The surface that this nanobody covers on its target, a bacterial BrnT family toxin, spans a helix, neighbouring strands and several loops, and mixes hydrophobic side chains with charged ones. All structures and outcomes here are computed predictions, and none has been confirmed by experiment.

Target sequence: MELVFEWDPEKERENIEKHGVDFEAAERIFFDYCRMERYDDDSSEDEDRWQTMGEFDDVLFVVFTERGNAIRIISARIAEPFERRIYYGNSETHGWQRVNP

Starting nanobody: QVQLVESGGGLVQAGGSLRLSCAASGYTSSIFANGWYRQAPGKERELVAGILVSSGLTYYADSVKGRFTISRDNAKNTVYLQMNSLKPEDTAVYYCAALTSSGGGYMYWGQGTQVTVSS

The two are predicted to dock like this:
């Protein structure tokens, strides 16, 4: 059984139109050594959703879920200024934690 | 549990080449991606090259594009980094990583292998 990235192509098209970010860019941040993540209590209704921030050119804010053996990308955007401050800071505020502490 | 063992590091003159290998064992079916990272003294560990297991898509840091090539032998669960046209700035400890998914993703790391490029 192989673990993969996946997404809905229609959601990707909508995300590009709204945010200018495709989901291949979102995949790339998973390689960021400094990546951080947080459980998304507000959006976790039918499935567990996670938020993550990582840098690959820009700092991106990505929402994803785990579905069986896949990481499913839900949305991606450029991080807002206060999110960038969290990403570059050494603060564990607002529930964020580094994947490599 | 995944274990990673790197090999192939060493001392090389500028302009030379090295090939790093990283053999994975254990619960390898959970791996969705592999990466090579490096850490120079006083710096944070940074991605050098990455590869997705299923698609074979690759990613490179700008500083190594055109000089380094990542590849994967799926049958052997082994990841390679071919490093050509080496520069003193490439001197670092190189780490192999396996990216797995469990609650957002775990990264498993090798022990690191030193690459030293003399001018």
């Amino acid at each position: 059984m192989e673990l993969v990235f996946e997404w809905d192509p229609e959601k990707e098209r909508e995300n590009i139109e709204k945010h200018g970010v495709d989901f291949e860019a979102a995949e790339r941040i998973f390689f960021d050594y400094c990546r951080m993540e947080r459980y998304d209590d507000d959006s976790s209704e039918d499935e567990d959703r996670w938020q993550t921030m990582g840098e690959f050119d820009d700092v991106l804010f990505v929402v994803f879920t785990e579905r069986g053996n896949a990481i499913r990308i839900i949305s991606a955007r450029i991080a807002e200024p206060f999110e960038r401050r969290i990403y570059y800071g050494n603060s564990e505020t607002h529930g964020w934690q580094r994947v490599n502490p | 549990q995944v274990q990673l063992v790197e090999s192939g590091g060493g001392l090389v003159q500028a302009g030379g080449s090295l090939r790093l290998s990283c053999a994975a064992s254990g619960y390898t079916s959970s791996i969705f991606a592999n990466g090579w990272y490096r850490q120079a003294p006083g710096k944070e560990r940074e991605l050098v090259a990455g590869i997705l297991v299923s698609s074979g898509l690759t990613y490179y840091a700008d500083s190594v594009k055109g000089r380094f090539t990542i590849s994967r032998d799926n049958a052997k669960n082994t990841v390679y980094l071919q490093m050509n046209s080496l520069k003193p700035e490439d001197t670092a400890v190189y780490y192999c990583a396996a990216l797995t998914s469990s609650g957002g993703g775990y990264m498993y790391w090798g022990q690191g292998t030193q690459v030293t490029v003399s001018s």

Residues are numbered sequentially along each chain, without an antibody numbering scheme. At the start, the binder's A33, Y37, L47, L52, Y59 and L99 surround the target's helical F31. Binder framework residues Y37, R45 and W109 lie against target Y33, while binder residues 101 to 104, in CDR3, form hydrogen bonds with target E66.

Each step changes the binder and is compared with the reference, the best design so far.

Step 1. What does G105V do in CDR3?

Result: The design is predicted to bind more tightly and becomes the reference. Glycine only grazes the target's R35, E37 and E66. Valine rests against target F30, R35 and F64, and its backbone forms hydrogen bonds with R35 and E37. The branched side chain probably fills a hydrophobic space and steadies the loop, outweighing a lost contact between binder S101 and target L3.

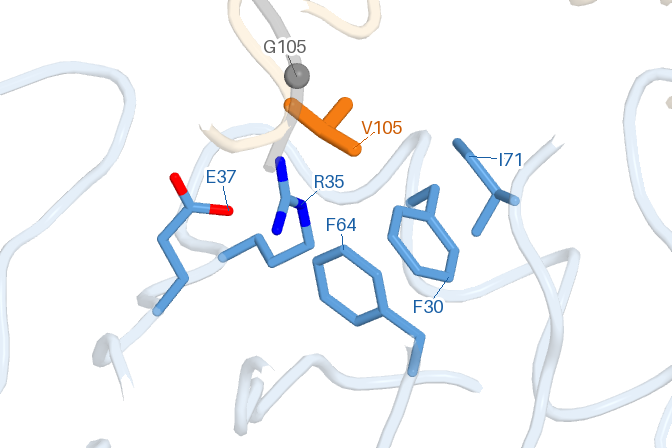
G105V with target F30, R35, E37, F64 and I71; in the close-ups the old side chain is gray, the new one orange and target residues blue. Only one of the repeated predictions is pictured each time, with dashes for its possible hydrogen bonds; a bond that most other predictions lack is treated as absent in the text.

Step 2. How does S101R, also in CDR3, fare?

Result: Predicted binding is weaker, so serine stays. Serine forms a hydrogen bond with target E66 and touches I71. Arginine makes a salt bridge with E66 and reaches the target loop at G68 and N69. However, binder S102 and G103 lose their backbone hydrogen bonds to E66, and binder V105 leaves target R35. The long side chain seems to gain its charge pair at the expense of its neighbours' fit.

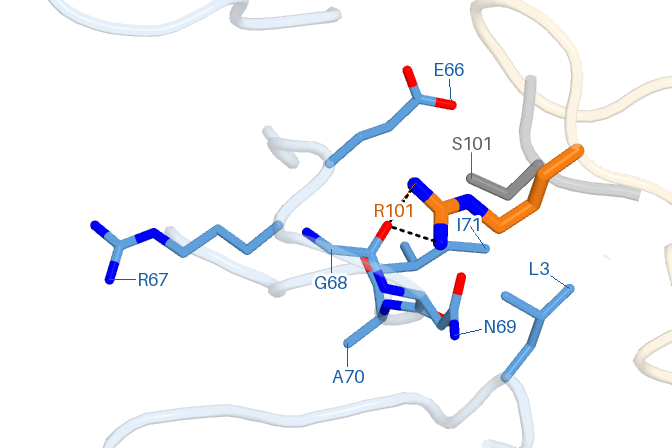
S101R with target L3, E66, G68, N69 and I71.

Step 3. What follows from F32W in CDR1?

Result: This variant is predicted to bind more weakly and is set aside. Phenylalanine lies against target F5 and I71, and tryptophan adds F30 to these. Meanwhile binder S101 loses both its hydrogen bond to target E66 and its contact with I71, which suggests that the larger ring crowds CDR3.

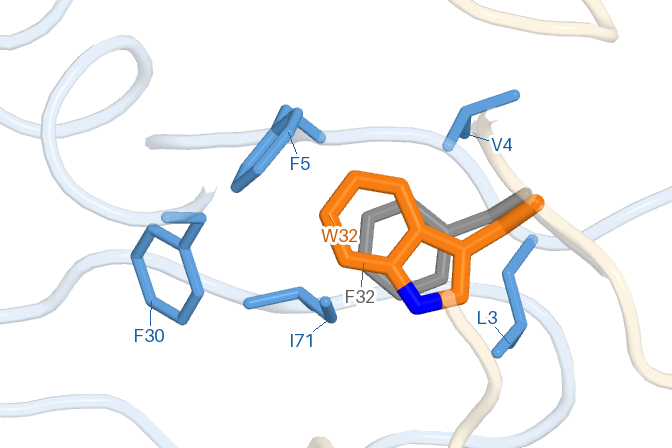
F32W with target L3, V4, F5, F30 and I71.

Step 4. What happens when T100V and Y106K are made together in CDR3?

Result: Tighter binding is predicted, and both changes enter the reference. Neither position holds a steady contact with the target before or after, so the contacts do not explain the gain. Lysine could suit the nearby acidic target residue E37, and valine could affect the loop's shape, but neither change is tested alone.

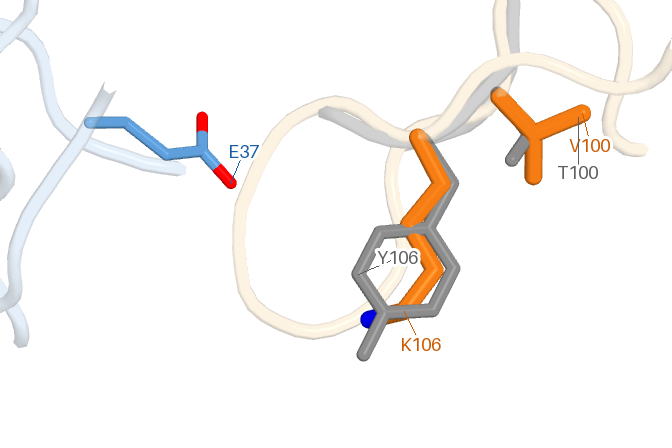
Y106K and T100V with target E37.

Step 5. What is the effect of Y59K in CDR2?

Result: The design is expected to bind more weakly, and tyrosine is kept. Tyrosine forms a hydrogen bond with target E27 and lies against R28 and F31. Lysine still touches R28 and F31 and adds target F56, while binder S101 regains target L3. But the hydrogen bond and the ring are gone, and a positive charge now sits close to R28. Repulsion is a plausible part of the cost.

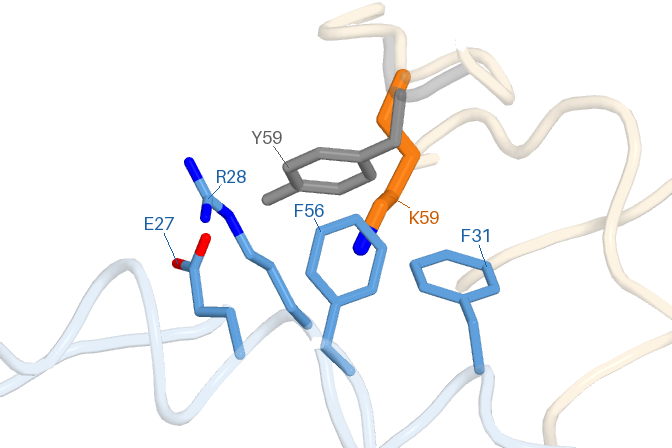
Y59K with target E27, R28, F31 and F56.

Step 6. What does G103N do in CDR3?

Result: Predicted binding is about the same, and the reference stands. Glycine and asparagine both bond to target E66 through the backbone, and the new amide side chain finds no partner.

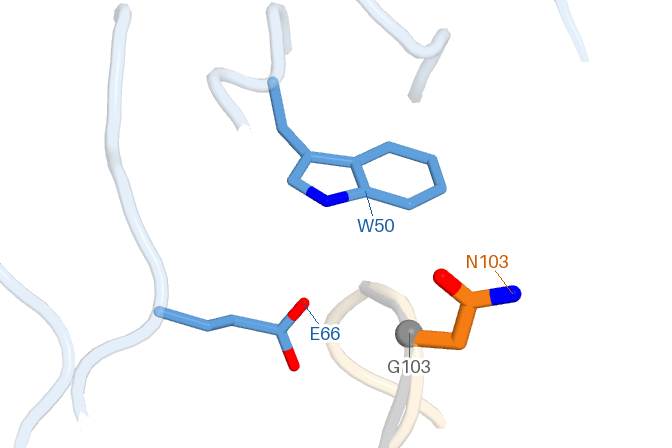
G103N with target W50 and E66.

Step 7. And G104L, one position along?

Result: Binding is predicted to weaken, so glycine remains. Leucine gains contact with target E37 and W50 but gives up glycine's backbone hydrogen bond to E66. Binder S102 loses its bond to E66 too, and binder V105 parts from target I71. A bulky side chain here probably pushes the loop out of position.

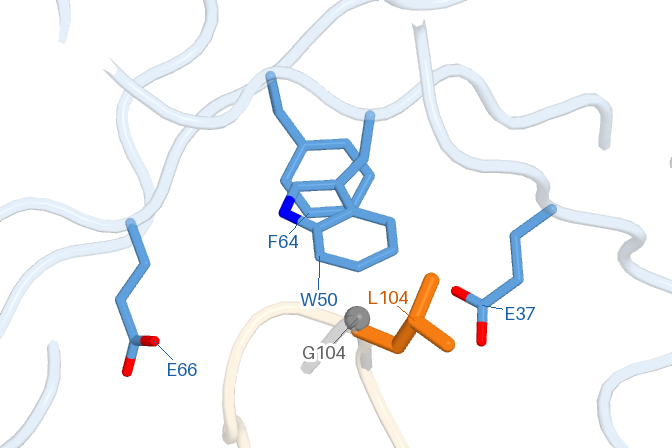
G104L with target E37, W50, F64 and E66.

Step 8. How do S30G in CDR1 and Y59F in CDR2 fare as a pair?

Result: The pair is predicted to bind about as tightly as the reference and is not adopted. Serine only brushes target L3, and glycine has no steady contact. Phenylalanine stays against target R28 and F31 without tyrosine's hydrogen bond to E27. Alongside step 5, this suggests that an uncharged ring matters more than the hydroxyl, although S30G could mask a small effect.

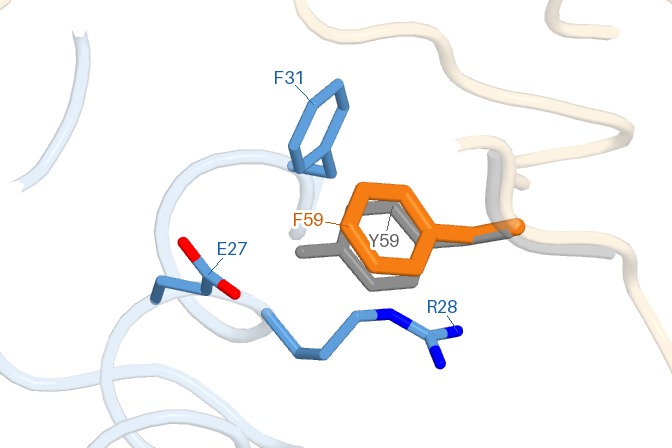
Y59F with target E27, R28 and F31.

Step 9. What comes of G103S in CDR3?

Result: No clear change in binding is predicted, and glycine stays. Serine keeps the backbone hydrogen bond to target E66, and its hydroxyl adds no contact.

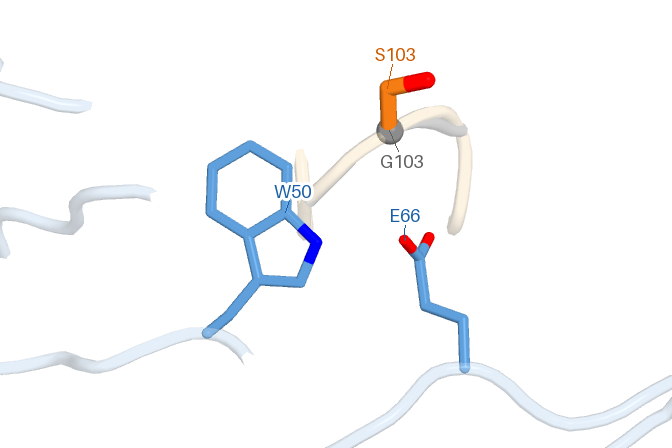
G103S with target W50 and E66.

Step 10. What does G50A do in CDR2?

Result: Predicted binding holds level, so the change is not kept. Glycine hardly reaches target F31, whereas alanine's methyl group rests against it. That ring is already well surrounded, which may be why the addition counts for little.

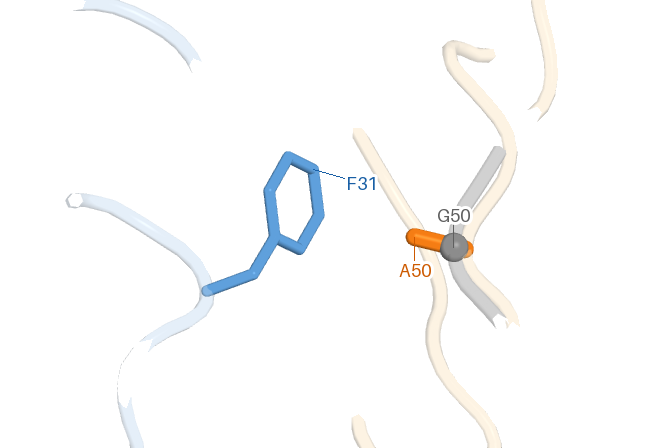
G50A with target F31.

Step 11. What happens with I51M in CDR2 and G103Y in CDR3 together?

Result: The design is expected to bind much like the reference, and neither change is carried forward. Methionine, like isoleucine, only skims target F31. Tyrosine keeps the backbone bond to target E66 and lays its ring against target Y39 and W50, yet the added contact brings the pair no net gain.

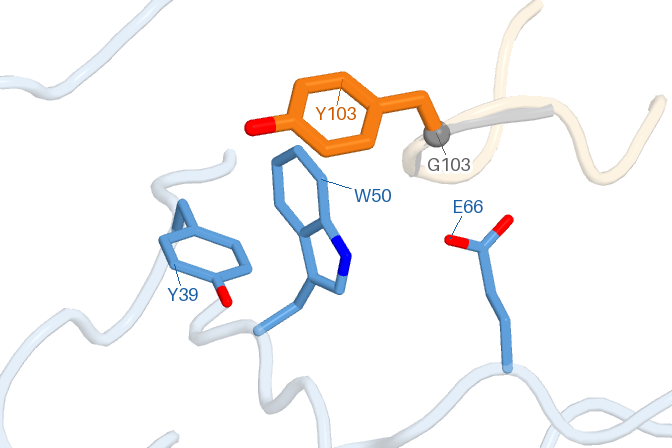
G103Y with target Y39, W50 and E66.

Step 12. How does G103F fare on its own?

Result: Binding is predicted to be essentially unchanged, and the reference stands. Phenylalanine reaches target Y39, D48 and W50, and binder S101 picks up target L3. The backbone bond to target E66 survives, as with every residue tried at 103. The position seems to contribute mainly through its backbone.

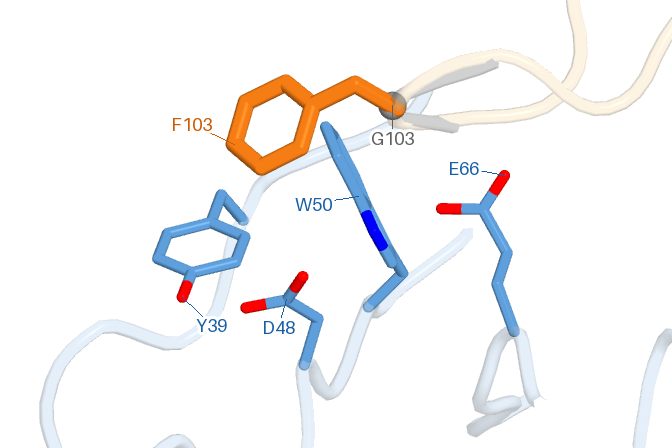
G103F with target Y39, D48, W50 and E66.

Step 13. What is the effect of S30M in CDR1?

Result: It makes no clear difference to predicted binding and is dropped. The longer, more hydrophobic methionine only grazes target L3, just as serine does, so this position appears to lie at the edge of the interface.

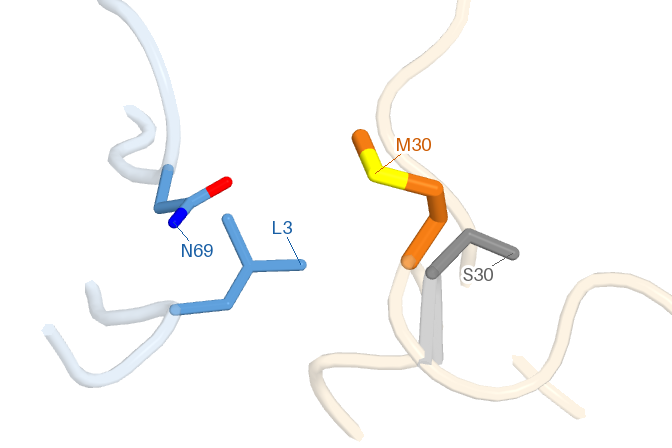
S30M with target L3 and N69.

Step 14. What follows from V105P in CDR3?

Result: Weaker binding is predicted, and valine is retained. Proline preserves valine's contacts with target F30, F64 and I71, but loses the contact with R35 and the backbone hydrogen bonds to R35 and E37. Binder L99 also comes away from target F30. Proline has no backbone NH to donate and restricts the chain's shape, which probably spoils the pairing with the target.

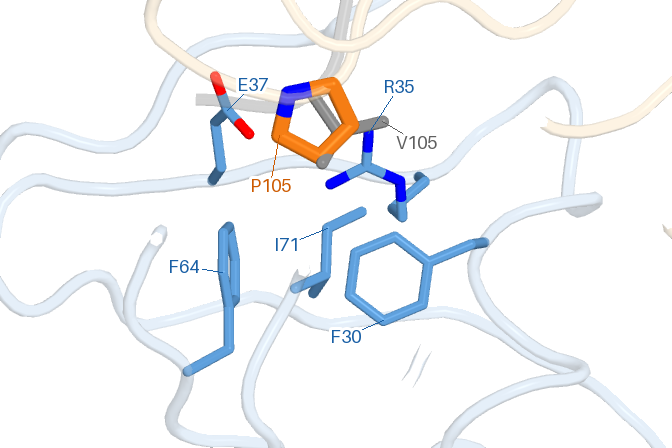
V105P with target F30, R35, E37, F64 and I71.

Step 15. What does N34Y do in CDR1?

Result: The variant is predicted to bind about equally well, and asparagine stays. Both residues make only glancing contact with target F31, so the larger ring adds no useful packing.

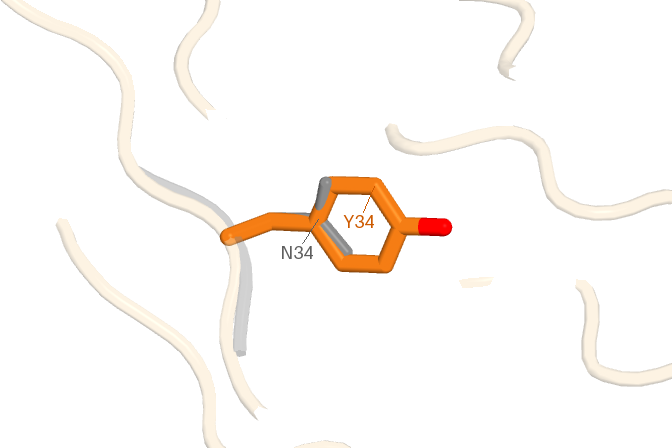
N34Y, with no target residue close enough to be drawn.

Step 16. How does V105I fare in CDR3?

Result: Predicted binding is on a par with the reference, which keeps valine. Isoleucine repeats valine's contacts with target F30, R35, F64 and I71 and its backbone bonds to R35 and E37. Elsewhere, binder V53 comes against target E2. The site appears to accept either branched side chain.

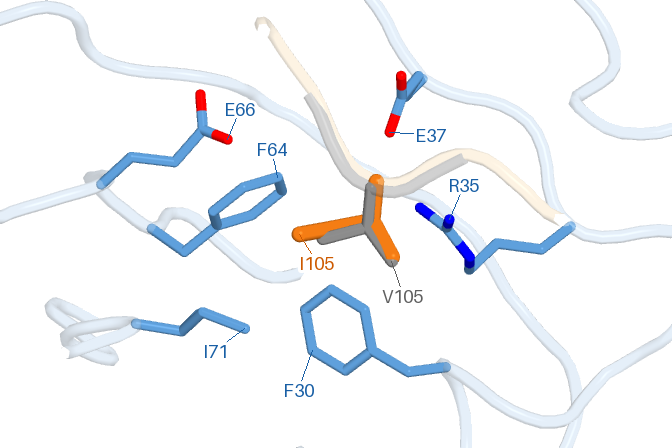
V105I with target F30, R35, E37, F64, E66 and I71.

Step 17. What comes of A33P in CDR1?

Result: The design is predicted to bind more tightly and becomes the reference. Alanine lies against target F31, whereas proline has no steady target contact, and the surroundings rearrange. Binder F32 moves from target F5 and I71 to E2, binder N34 settles against target F31 as binder L47 leaves it, and binder L52 meets target E27. Proline probably acts indirectly, by reshaping or stiffening CDR1, though the contacts do not show which shift helps.

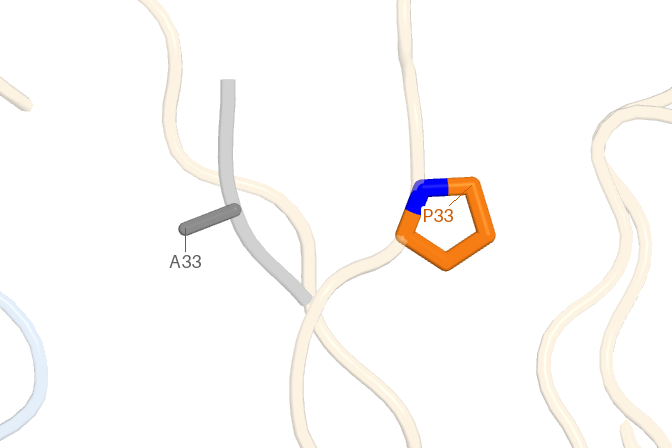
A33P, with the old binder laid onto the new pose and no target residue close enough to be drawn.

Step 18. What is the effect of S54R in CDR2?

Result: Binding is predicted to stay about the same, and serine is kept. Serine touches target W7 and bonds to target E27 through both backbone and side chain. Arginine keeps the W7 contact and the backbone bond, but loses the side-chain bond and forms no salt bridge in its place. A nearby opposite charge does not guarantee a pairing.

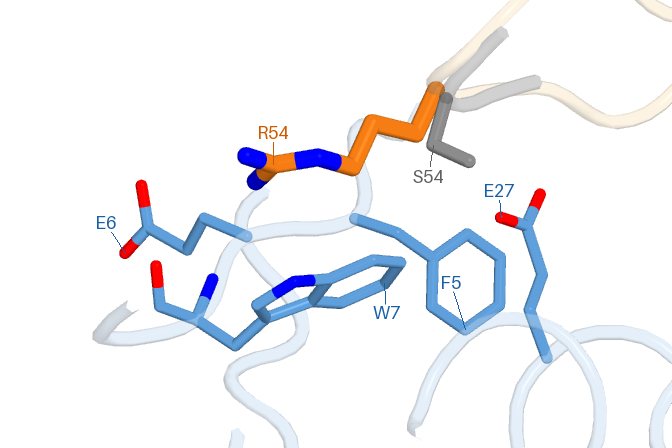
S54R with target F5, E6, W7 and E27.

The best design overall is the reference from step 17, carrying A33P, T100V, G105V and Y106K. It is predicted to bind far more tightly than the starting nanobody, and its interface is modelled with confidence. In this structure binder K106 forms a salt bridge with target E37, and binder framework residue R72 forms one with target E2.

Final nanobody: QVQLVESGGGLVQAGGSLRLSCAASGYTSSIFPNGWYRQAPGKERELVAGILVSSGLTYYADSVKGRFTISRDNAKNTVYLQMNSLKPEDTAVYYCAALVSSGGVKMYWGQGTQVTVSS

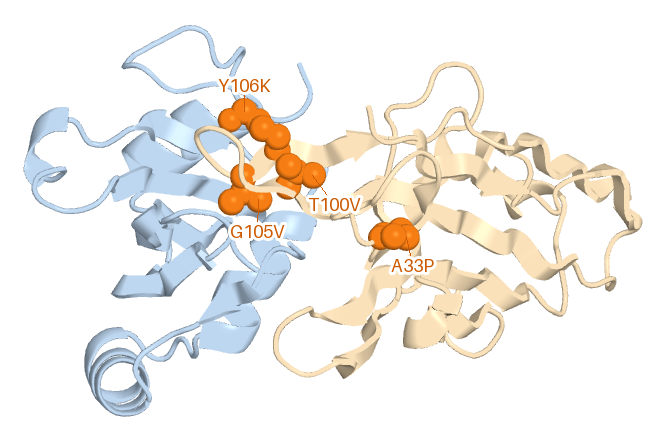
The whole final complex, with the target pale blue, the binder pale orange and the side chains that differ from the start as orange spheres.

For this target, the predictions favor a CDR3 whose backbone pairs with the target, with binder residues 102 to 104 bonding to target E66 and residue 105 to target R35 and E37. Binder position 105 suits valine or isoleucine, set against target F30, F64 and I71. Serine at binder 101 and glycine at 104 fit this arrangement, while 103 accepts small polar and aromatic residues without gain. Valine at 100 and lysine at 106 are supported only as a pair.

Around target F31, the predictions favor uncharged cover from binder Y37, L52, L99 and an aromatic ring at 59, with proline at binder 33 apparently shaping CDR1. Binder V53 and S54 bond to target E27, and binder framework residues, including Y37, R45 and W109, cover target Y33.

The changes to avoid in the binder are lysine at 59 beside target R28, proline at 105, and the added bulk of tryptophan at 32, arginine at 101 or leucine at 104. Each of those bulkier residues gains contacts of its own but costs hydrogen bonds to target E66, and each is predicted to weaken binding.